# Tuning a minibinder against a Thermoprotei hydrogenase maturation protease

The target was a hydrogenase maturation protease from Thermoprotei, possibly a single domain of it.

Target sequence: MSSKIIGVGNTLFGDDGVGFYYAYALRECSKSSVPIVSVETLDYSSLELIEGASNVVFIDAGNPGRLSEPRLFLFEKEELEGIIGNSGVSAVDPHDLSPLQLVYIGYSLGSFGGKAFFLVIPSFRIDIGFGLSRETAEKVFGSLVLLESLVRGLGETLIVDKECFSRKINEKVVYDSSP

Starting minibinder sequence: SEVKEKVRSELRRYAKQAIEAKPLPSELKVRLPPPNEDNELLEEVREAILEVLEEYREEMEANGIKVEVEIVEGGSMADAVKSARRQLKRIASR

A model of the two together, with the target as the first chain:
Amino acid sequence: MSSKIIGVGNTLFGDDGVGFYYAYALRECSKSSVPIVSVETLDYSSLELIEGASNVVFIDAGNPGRLSEPRLFLFEKEELEGIIGNSGVSAVDPHDLSPLQLVYIGYSLGSFGGKAFFLVIPSFRIDIGFGLSRETAEKVFGSLVLLESLVRGLGETLIVDKECFSRKINEKVVYDSSP
Amino acid sequence: SEVKEKVRSELRRYAKQAIEAKPLPSELKVRLPPPNEDNELLEEVREAILEVLEEYREEMEANGIKVEVEIVEGGSMADAVKSARRQLKRIASR
């Protein structure tokens, strides 16, 4: 019935904030048929964000060193149950959830039954301080086609003013004094 | 700085929530990296953490939250902030 884009990331920790900045820039610089939300953290109350949605698209930072390029993952309920049950990523803190954990809880409680997509942006610096590394900002730009294609594939509209978007993201780049 | 103020305001909020939750006996352990006088931002963050802990120490301890601070080689300030937030949130949820 409805789809949502949810950017997740704590802006206090450098590139960990990329999902928040991404979603914020989208809200400022796009025409979208789907709601776009920015949040810094997820907890049990965040189930309200996904409750009853047909599709949710999370934008989140990857751990440093795990990805060199943006990746889009689709996890349906059965896959997610297998991953969480088998992988040992089961250390759930209900006050600091990953997007994956939030969706799993939503499936388990029956409050969410849709599809969950995860656009994961490579991160390079997760240190205290506002702003993005230049490297992560470049990965944001490279990922936009993935997001636009996904939203179009869901039958929704996302039209991004790319100059506006680039400017908003670049405003968040914290310049390394020694690149 | 804005970073210092954000750290201070967030930790203040969580400390108040933890106290108001009337928790079971708990411990808040804050592990800070050694002082680094060449990094003003990290020292401002250290100040924010310590100021909040000093501001709320008596009230936290009166409510059963034992506050402990130690210096740990090889730690990071980001981890210290994340850990403090997580511990306070956990205490508040009891």

All structures and binding effects described here were predicted by computer, and none was measured.

## Trial 1: A78M

The first mutation put methionine in place of A78, a small residue on the binder's third helix that rested against the target's F13 and I128. It was expected to help, and the variant became the working design.

M78 kept both contacts and also reached the target's I126 and D127. A long, flexible, nonpolar side chain probably covered loop surface that alanine's single methyl group had left open.

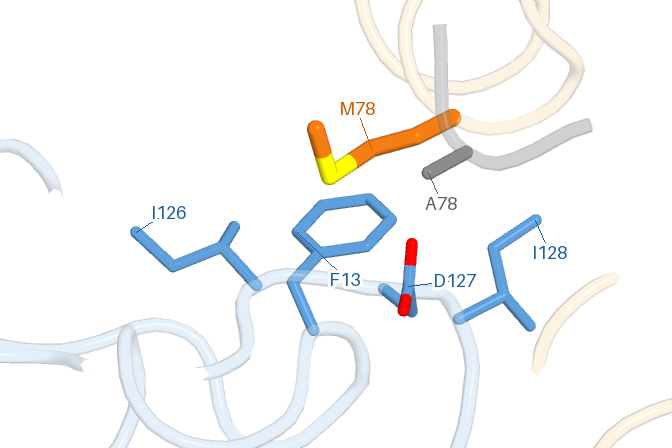
Close-up of A78M with target residues F13, I126, D127 and I128, showing the old side chain in gray, the new one in orange and the target's residues in blue. These views use one predicted model apiece and draw its polar contacts as dashes; the text goes by what most predictions agree on, which may be fewer bonds.

## Trial 2: V3Y

On the binder's first helix, V3 touched only the target's F130. With tyrosine there, the design was expected to be a stronger binder, and V3Y was carried forward.

Y3 lay against the target's L12, I128, G129 and F130 and made hydrogen bonds to the backbone of L12 and G129. Joining two target loops through both packing and polar contacts likely outweighed the loss of packing between the binder's V45 and the target's I128.

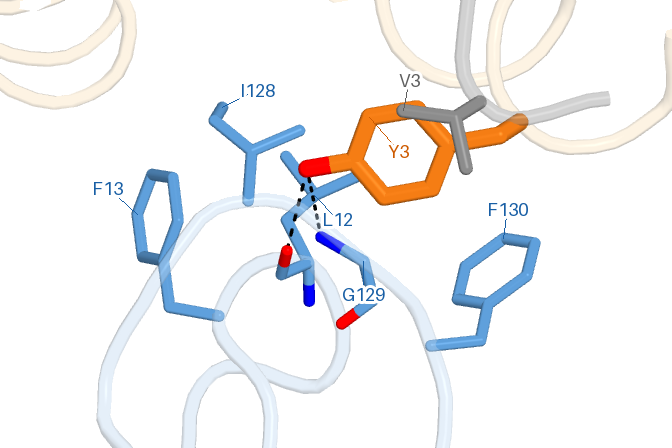
Close-up of V3Y with target residues L12, F13, I128, G129 and F130.

## Trial 3: R86N and S93I

Two mutations came together on the binder's third helix, where R86 packed against and formed a salt bridge with the target's D93, and S93 hydrogen-bonded to the target's H95. The pair was expected to make little difference, so the working design stayed as it was.

N86 only grazed the target's D93, H95 and D96, and the binder's I93 had no lasting contact. Neither polar interaction seemed essential, although opposing effects of the two mutations could have cancelled.

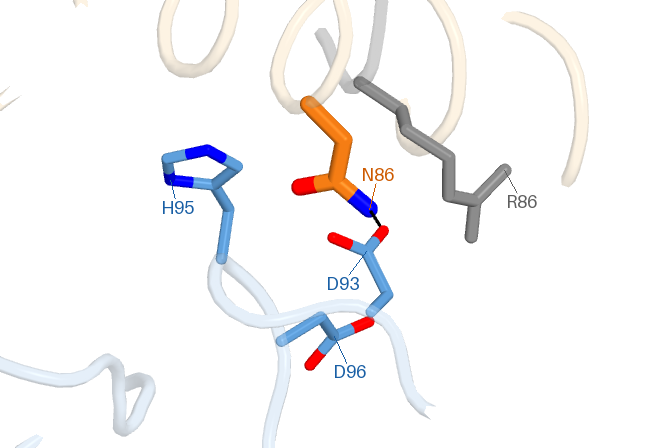
Close-up of R86N with target residues D93, H95 and D96.

## Trial 4: K22E and R85N

The binder's K22 sat in a loop with no regular target contact, while its R85, on the third helix, brushed the target's N10 and T41. Replacing them with glutamate and asparagine was expected to help, and both mutations entered the working design.

Neither new residue held a contact with the target, so the contacts did not explain the gain, and it could not be assigned to either mutation.

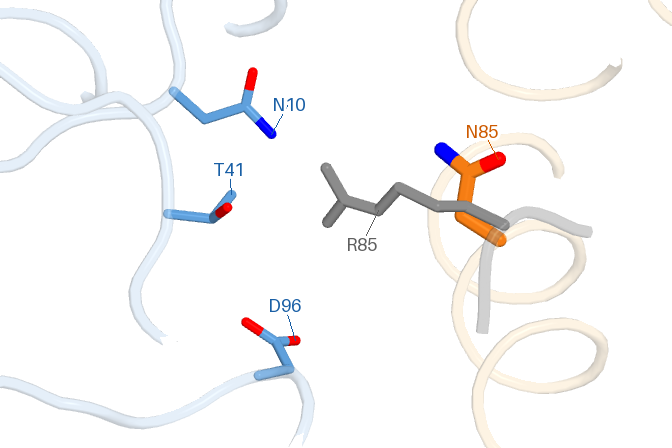
Close-up of R85N with target residues N10, T41 and D96.

## Trial 5: R86L

The binder's R86, still in a salt bridge with the target's D93, was now changed to leucine. A stronger binder was expected, and R86L was kept.

L86 settled against the target's H95 and D96, while the binder's L42 and M78 stopped packing against the target's I128. An exposed salt bridge often contributes little, because water competes for both charges. Nonpolar packing may have been worth more here, which would fit the lack of gain in trial 3, where asparagine scarcely reached these residues.

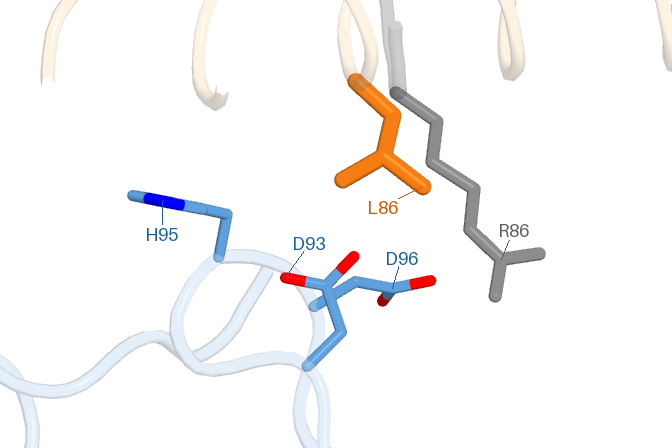
Close-up of R86L with target residues D93, H95 and D96.

## Trial 6: K6Q and K89L

This trial replaced two binder lysines. K6, on the first helix, lay along the target's L12 and F130 and formed a salt bridge with its E40, while K89, on the third, leaned on the target's H95. Together the mutations were expected to hurt badly, and neither was kept.

The variant could not be placed on the target with confidence. Removing two positive charges near an acidic surface might have mattered, but the paired change could not show which mutation was responsible.

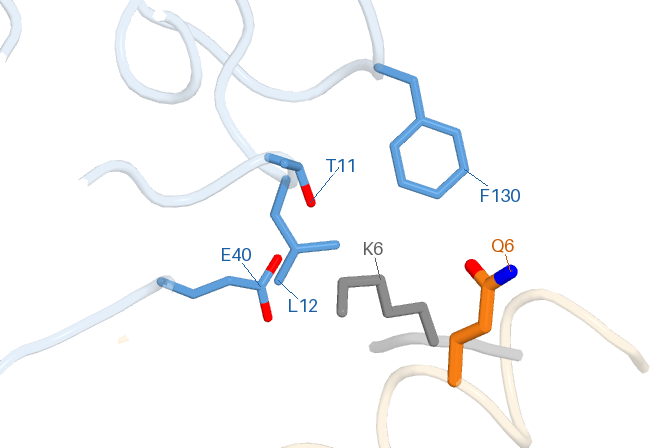
Close-up of K6Q, with the variant laid onto the earlier design's pose, beside target residues T11, L12, E40 and F130.

## Trial 7: R90F

In the working design, R90 on the binder's third helix formed a salt bridge with the target's D93. The phenylalanine variant was expected to be a much weaker binder and was set aside.

F90 made only glancing contact with the target's H95. Unlike leucine at binder position 86, it gave up a charge pair and gained almost no packing, which probably accounted for the loss.

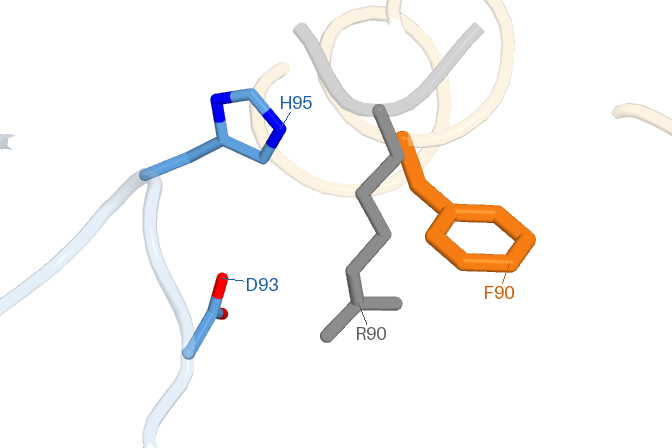
Close-up of R90F with target residues D93 and H95.

## Trial 8: K82S

Serine replaced K82, a third-helix binder residue that packed against the target's F13. This was expected to hurt greatly, and the working design retained its lysine.

No reliable binding pose emerged. Lysine has a hydrocarbon stem that can lie across an aromatic ring, and serine was likely too short and polar to do the same.

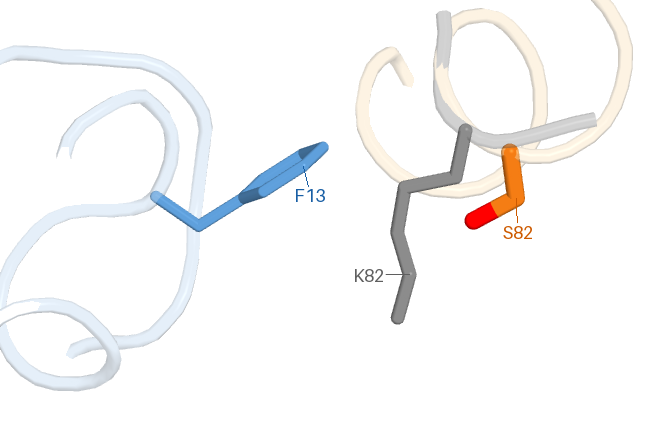
Close-up of K82S with target residue F13.

## Trial 9: Y3D

Aspartate was tried in place of the binder's Y3, which packed against the target's L12, I128, G129 and F130 and hydrogen-bonded to the backbone of L12 and G129. A far weaker binder was expected, so the mutation was dropped.

The model gave no dependable placement for the variant. Aspartate lacks the ring and reach of tyrosine, and its charge was probably costly to bury among nonpolar side chains.

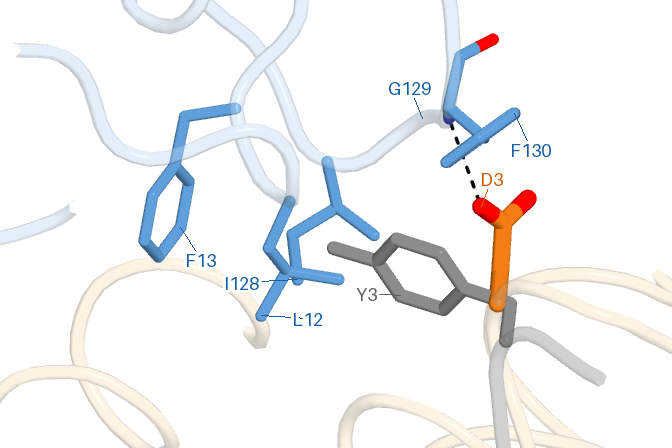
Close-up of Y3D with target residues L12, F13, I128, G129 and F130.

## Trial 10: L42F and R90I

The binder's L42, on the second helix, lightly touched the target's I128, and its R90 paired with the target's D93. Changing them to phenylalanine and isoleucine was expected to hurt severely, and the working design was unchanged.

The bound arrangement was too uncertain to yield contacts. Losing the R90 salt bridge was a plausible cause, given trial 7, but the effect of L42F alone remained unknown.

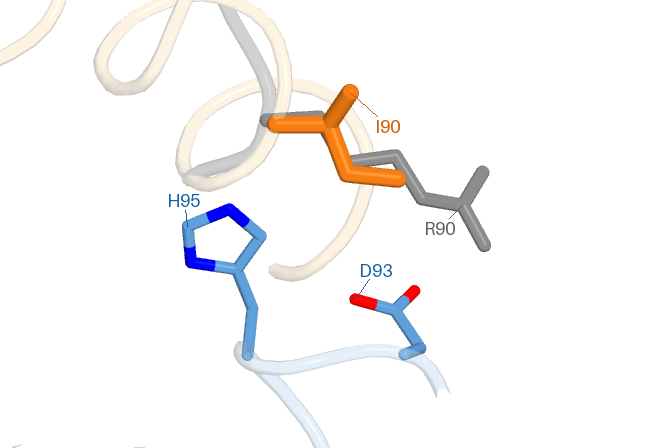
Close-up of R90I, with the variant laid onto the earlier design's pose, beside target residues D93 and H95.

## Trial 11: K6T

This time the binder's K6 was mutated alone, testing a residue that touched the target's L12 and F130 and paired with its E40. Threonine was expected to leave binding about the same and was not adopted.

T6 preserved the packing but lost the salt bridge, which therefore appeared dispensable. That shifted suspicion in trial 6 toward K89L without settling the matter, since glutamine might have fitted differently from threonine.

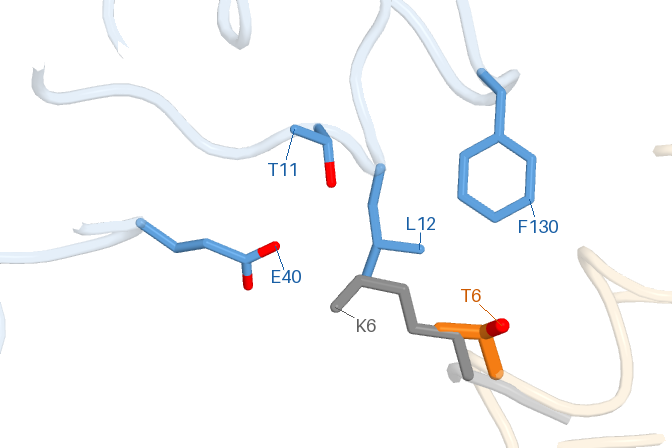
Close-up of K6T with target residues T11, L12, E40 and F130.

## Trial 12: Y3F

Y3F removed just the hydroxyl from the binder's tyrosine, the residue hydrogen-bonded to the backbone of the target's L12 and G129. The result was expected to be a much weaker binder, and tyrosine stayed.

F3 still packed against the target's L12, I128, G129 and F130, but both hydrogen bonds were gone. New packing of the binder's L42 against the target's I128, and of the binder's S93 against the target's H95, did not compensate. The hydroxyl thus seemed central, perhaps because a bare ring covered backbone polar groups without giving them a partner.

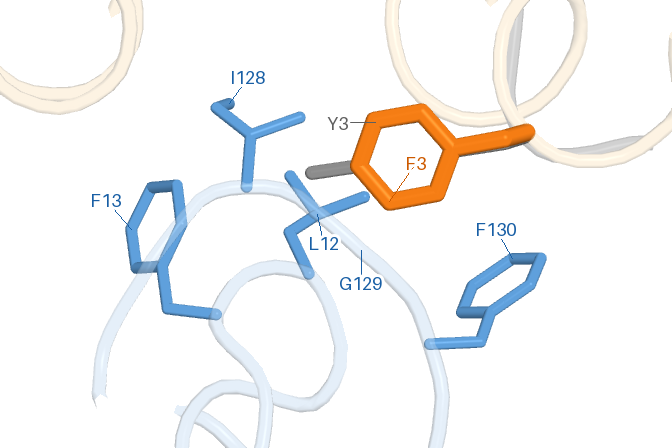
Close-up of Y3F with target residues L12, F13, I128, G129 and F130.

## Trial 13: V45I

V45, on the binder's second helix, was only just in contact with the target's I128. Lengthening it by one carbon was expected to hurt substantially, and V45I was not kept.

I45 packed against the target's I128, and the binder's L42 and M78 regained their contacts with it. These additions did not explain the outcome, and they showed that more contacts need not mean tighter predicted binding.

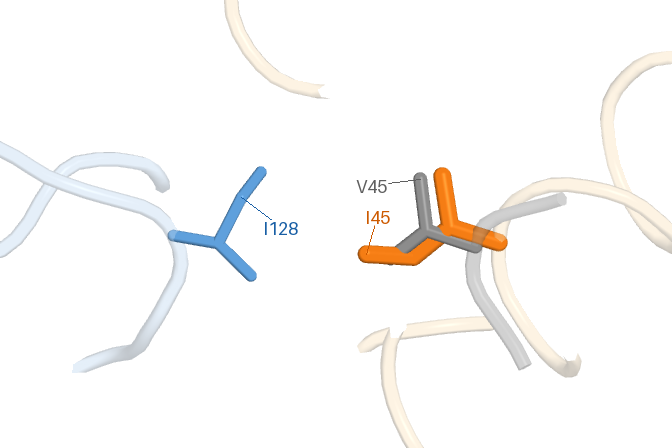
Close-up of V45I with target residue I128.

## Trial 14: M78E

The binder's M78, lying against the target's F13, I126 and D127, was exchanged for glutamate. The variant was expected to be a far weaker binder, so methionine remained.

Its position on the target could not be predicted with confidence. Glutamate is close to methionine in length, but it would have brought a negative charge against two nonpolar residues and near the acidic D127. Together with trial 1, this suggested that the site favored both reach and nonpolar character.

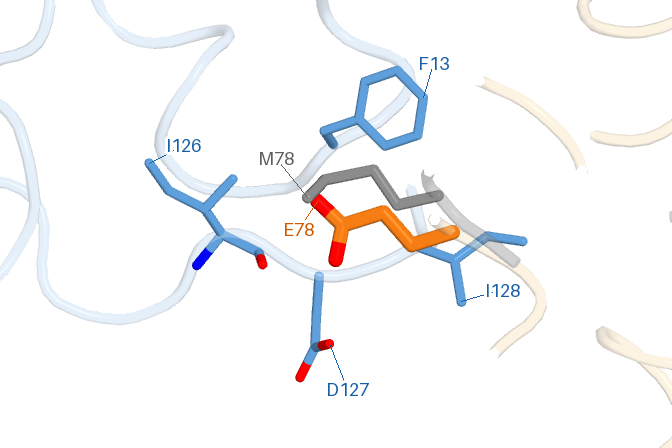
Close-up of M78E with target residues F13, I126, D127 and I128.

## Trial 15: M77H

Histidine was substituted for M77, a residue on the binder's third helix that rested against the target's I128. The mutation was expected to hurt considerably and was discarded.

The prediction did not settle on a trustworthy complex. A rigid, polar ring was probably a poor substitute for a flexible side chain that could mold itself around isoleucine.

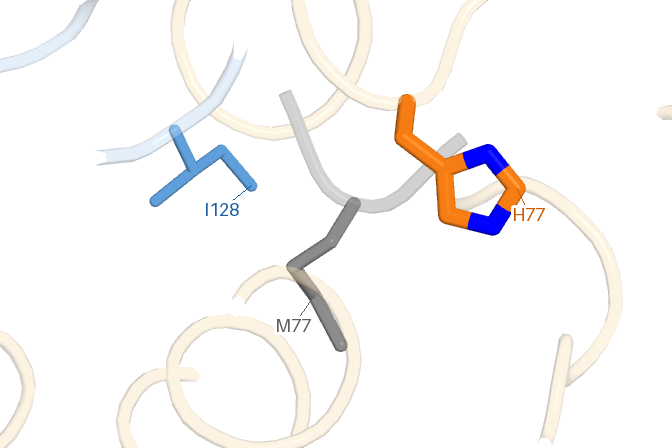
Close-up of M77H with target residue I128.

## Trial 16: L41I

On the binder's second helix, L41 also packed against the target's I128. Its isomer isoleucine was expected to give a weaker binder, and the working design kept leucine.

I41 hardly reached I128, although the binder's L42 and V45 gained contact with it. The binder's Y3 traded its hydrogen bonds to the target's L12 and G129 for one to the backbone of F130, and the binder's V7 lost touch with L12. Branching closer to the backbone may have shifted the fit enough to disturb the tyrosine.

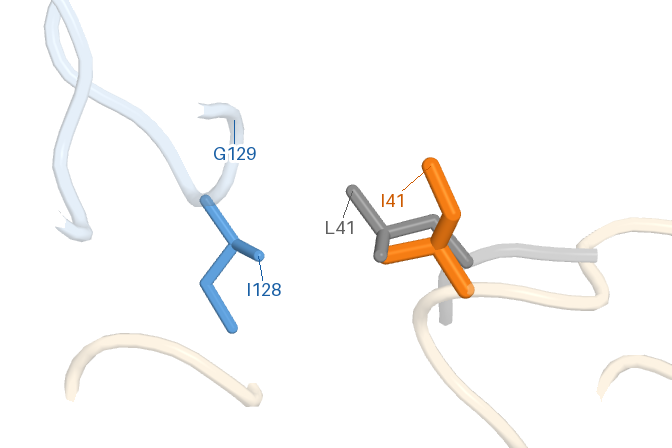
Close-up of L41I with target residues I128 and G129.

## Trial 17: V81I and K89R

Two conservative mutations were made on the binder's third helix, where V81 touched the target's F13 and K89 touched its H95. The combination was expected to hurt a great deal and was not carried forward.

I81 still met F13. R89 kept the packing against H95 and added a hydrogen bond to its backbone and a salt bridge with the target's D43. These contacts offered no explanation for the loss, and neither mutation could be singled out.

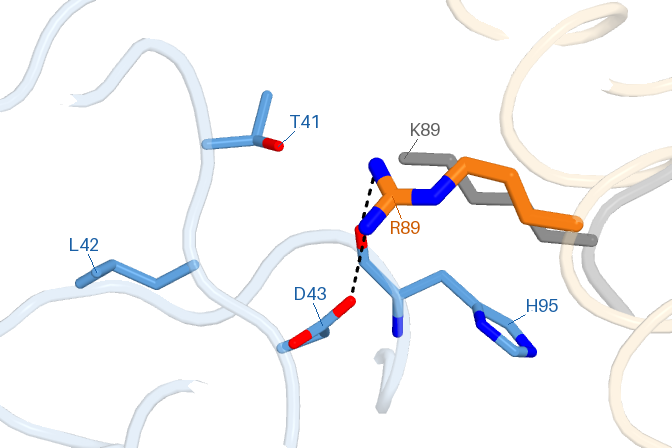
Close-up of K89R with target residues T41, L42, D43 and H95.

## The final design

The best design overall was the one reached in trial 5, carrying V3Y, K22E, A78M, R85N and R86L. It was expected to be a far stronger binder than the starting design, and its interface was predicted with confidence.

Final minibinder sequence: SEYKEKVRSELRRYAKQAIEAEPLPSELKVRLPPPNEDNELLEEVREAILEVLEEYREEMEANGIKVEVEIVEGGSMMDAVKSANLQLKRIASR

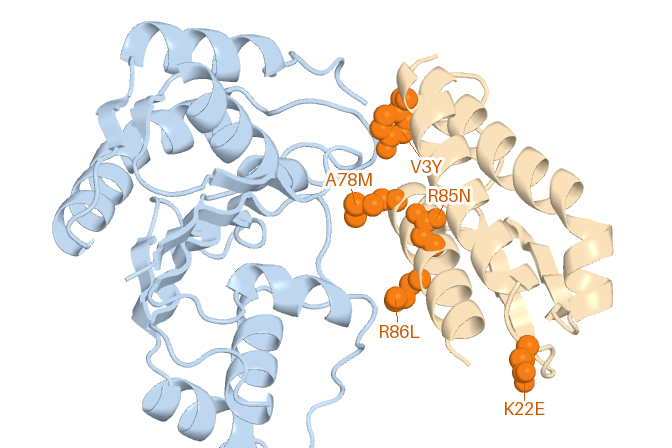
The whole final complex, with the target in pale blue, the binder in pale orange and the side chains that differ from the start as orange spheres.

## What this target wants from a binder

The predictions favored close, mostly nonpolar cover for the target's loop residues L12, F13 and I126 to F130. Tyrosine was preferred at binder position 3, where it combined ring packing with backbone hydrogen bonds. The binder's M77 and M78 supplied flexible nonpolar side chains, its L41 met the target's I128, and its V81 and long-stemmed K82 covered the target's F13. Binder position 6 accepted either lysine or threonine against the target's L12 and F130.

At the target's D93, H95 and D96, the predictions favored leucine at binder position 86 for packing and arginine at 90 for a salt bridge. Lysine at 89 was the cautious choice, since both replacements came in pairs expected to hurt. K22E and R85N were favored together, for reasons the contacts left unclear.

The predictions argued against acidic residues at binder positions 3 and 78, histidine at 77, serine at 82, and removal of the Y3 hydroxyl or the R90 charge. Even small changes of shape around the target's I128, such as the binder's L41I and V45I, were expected to hurt.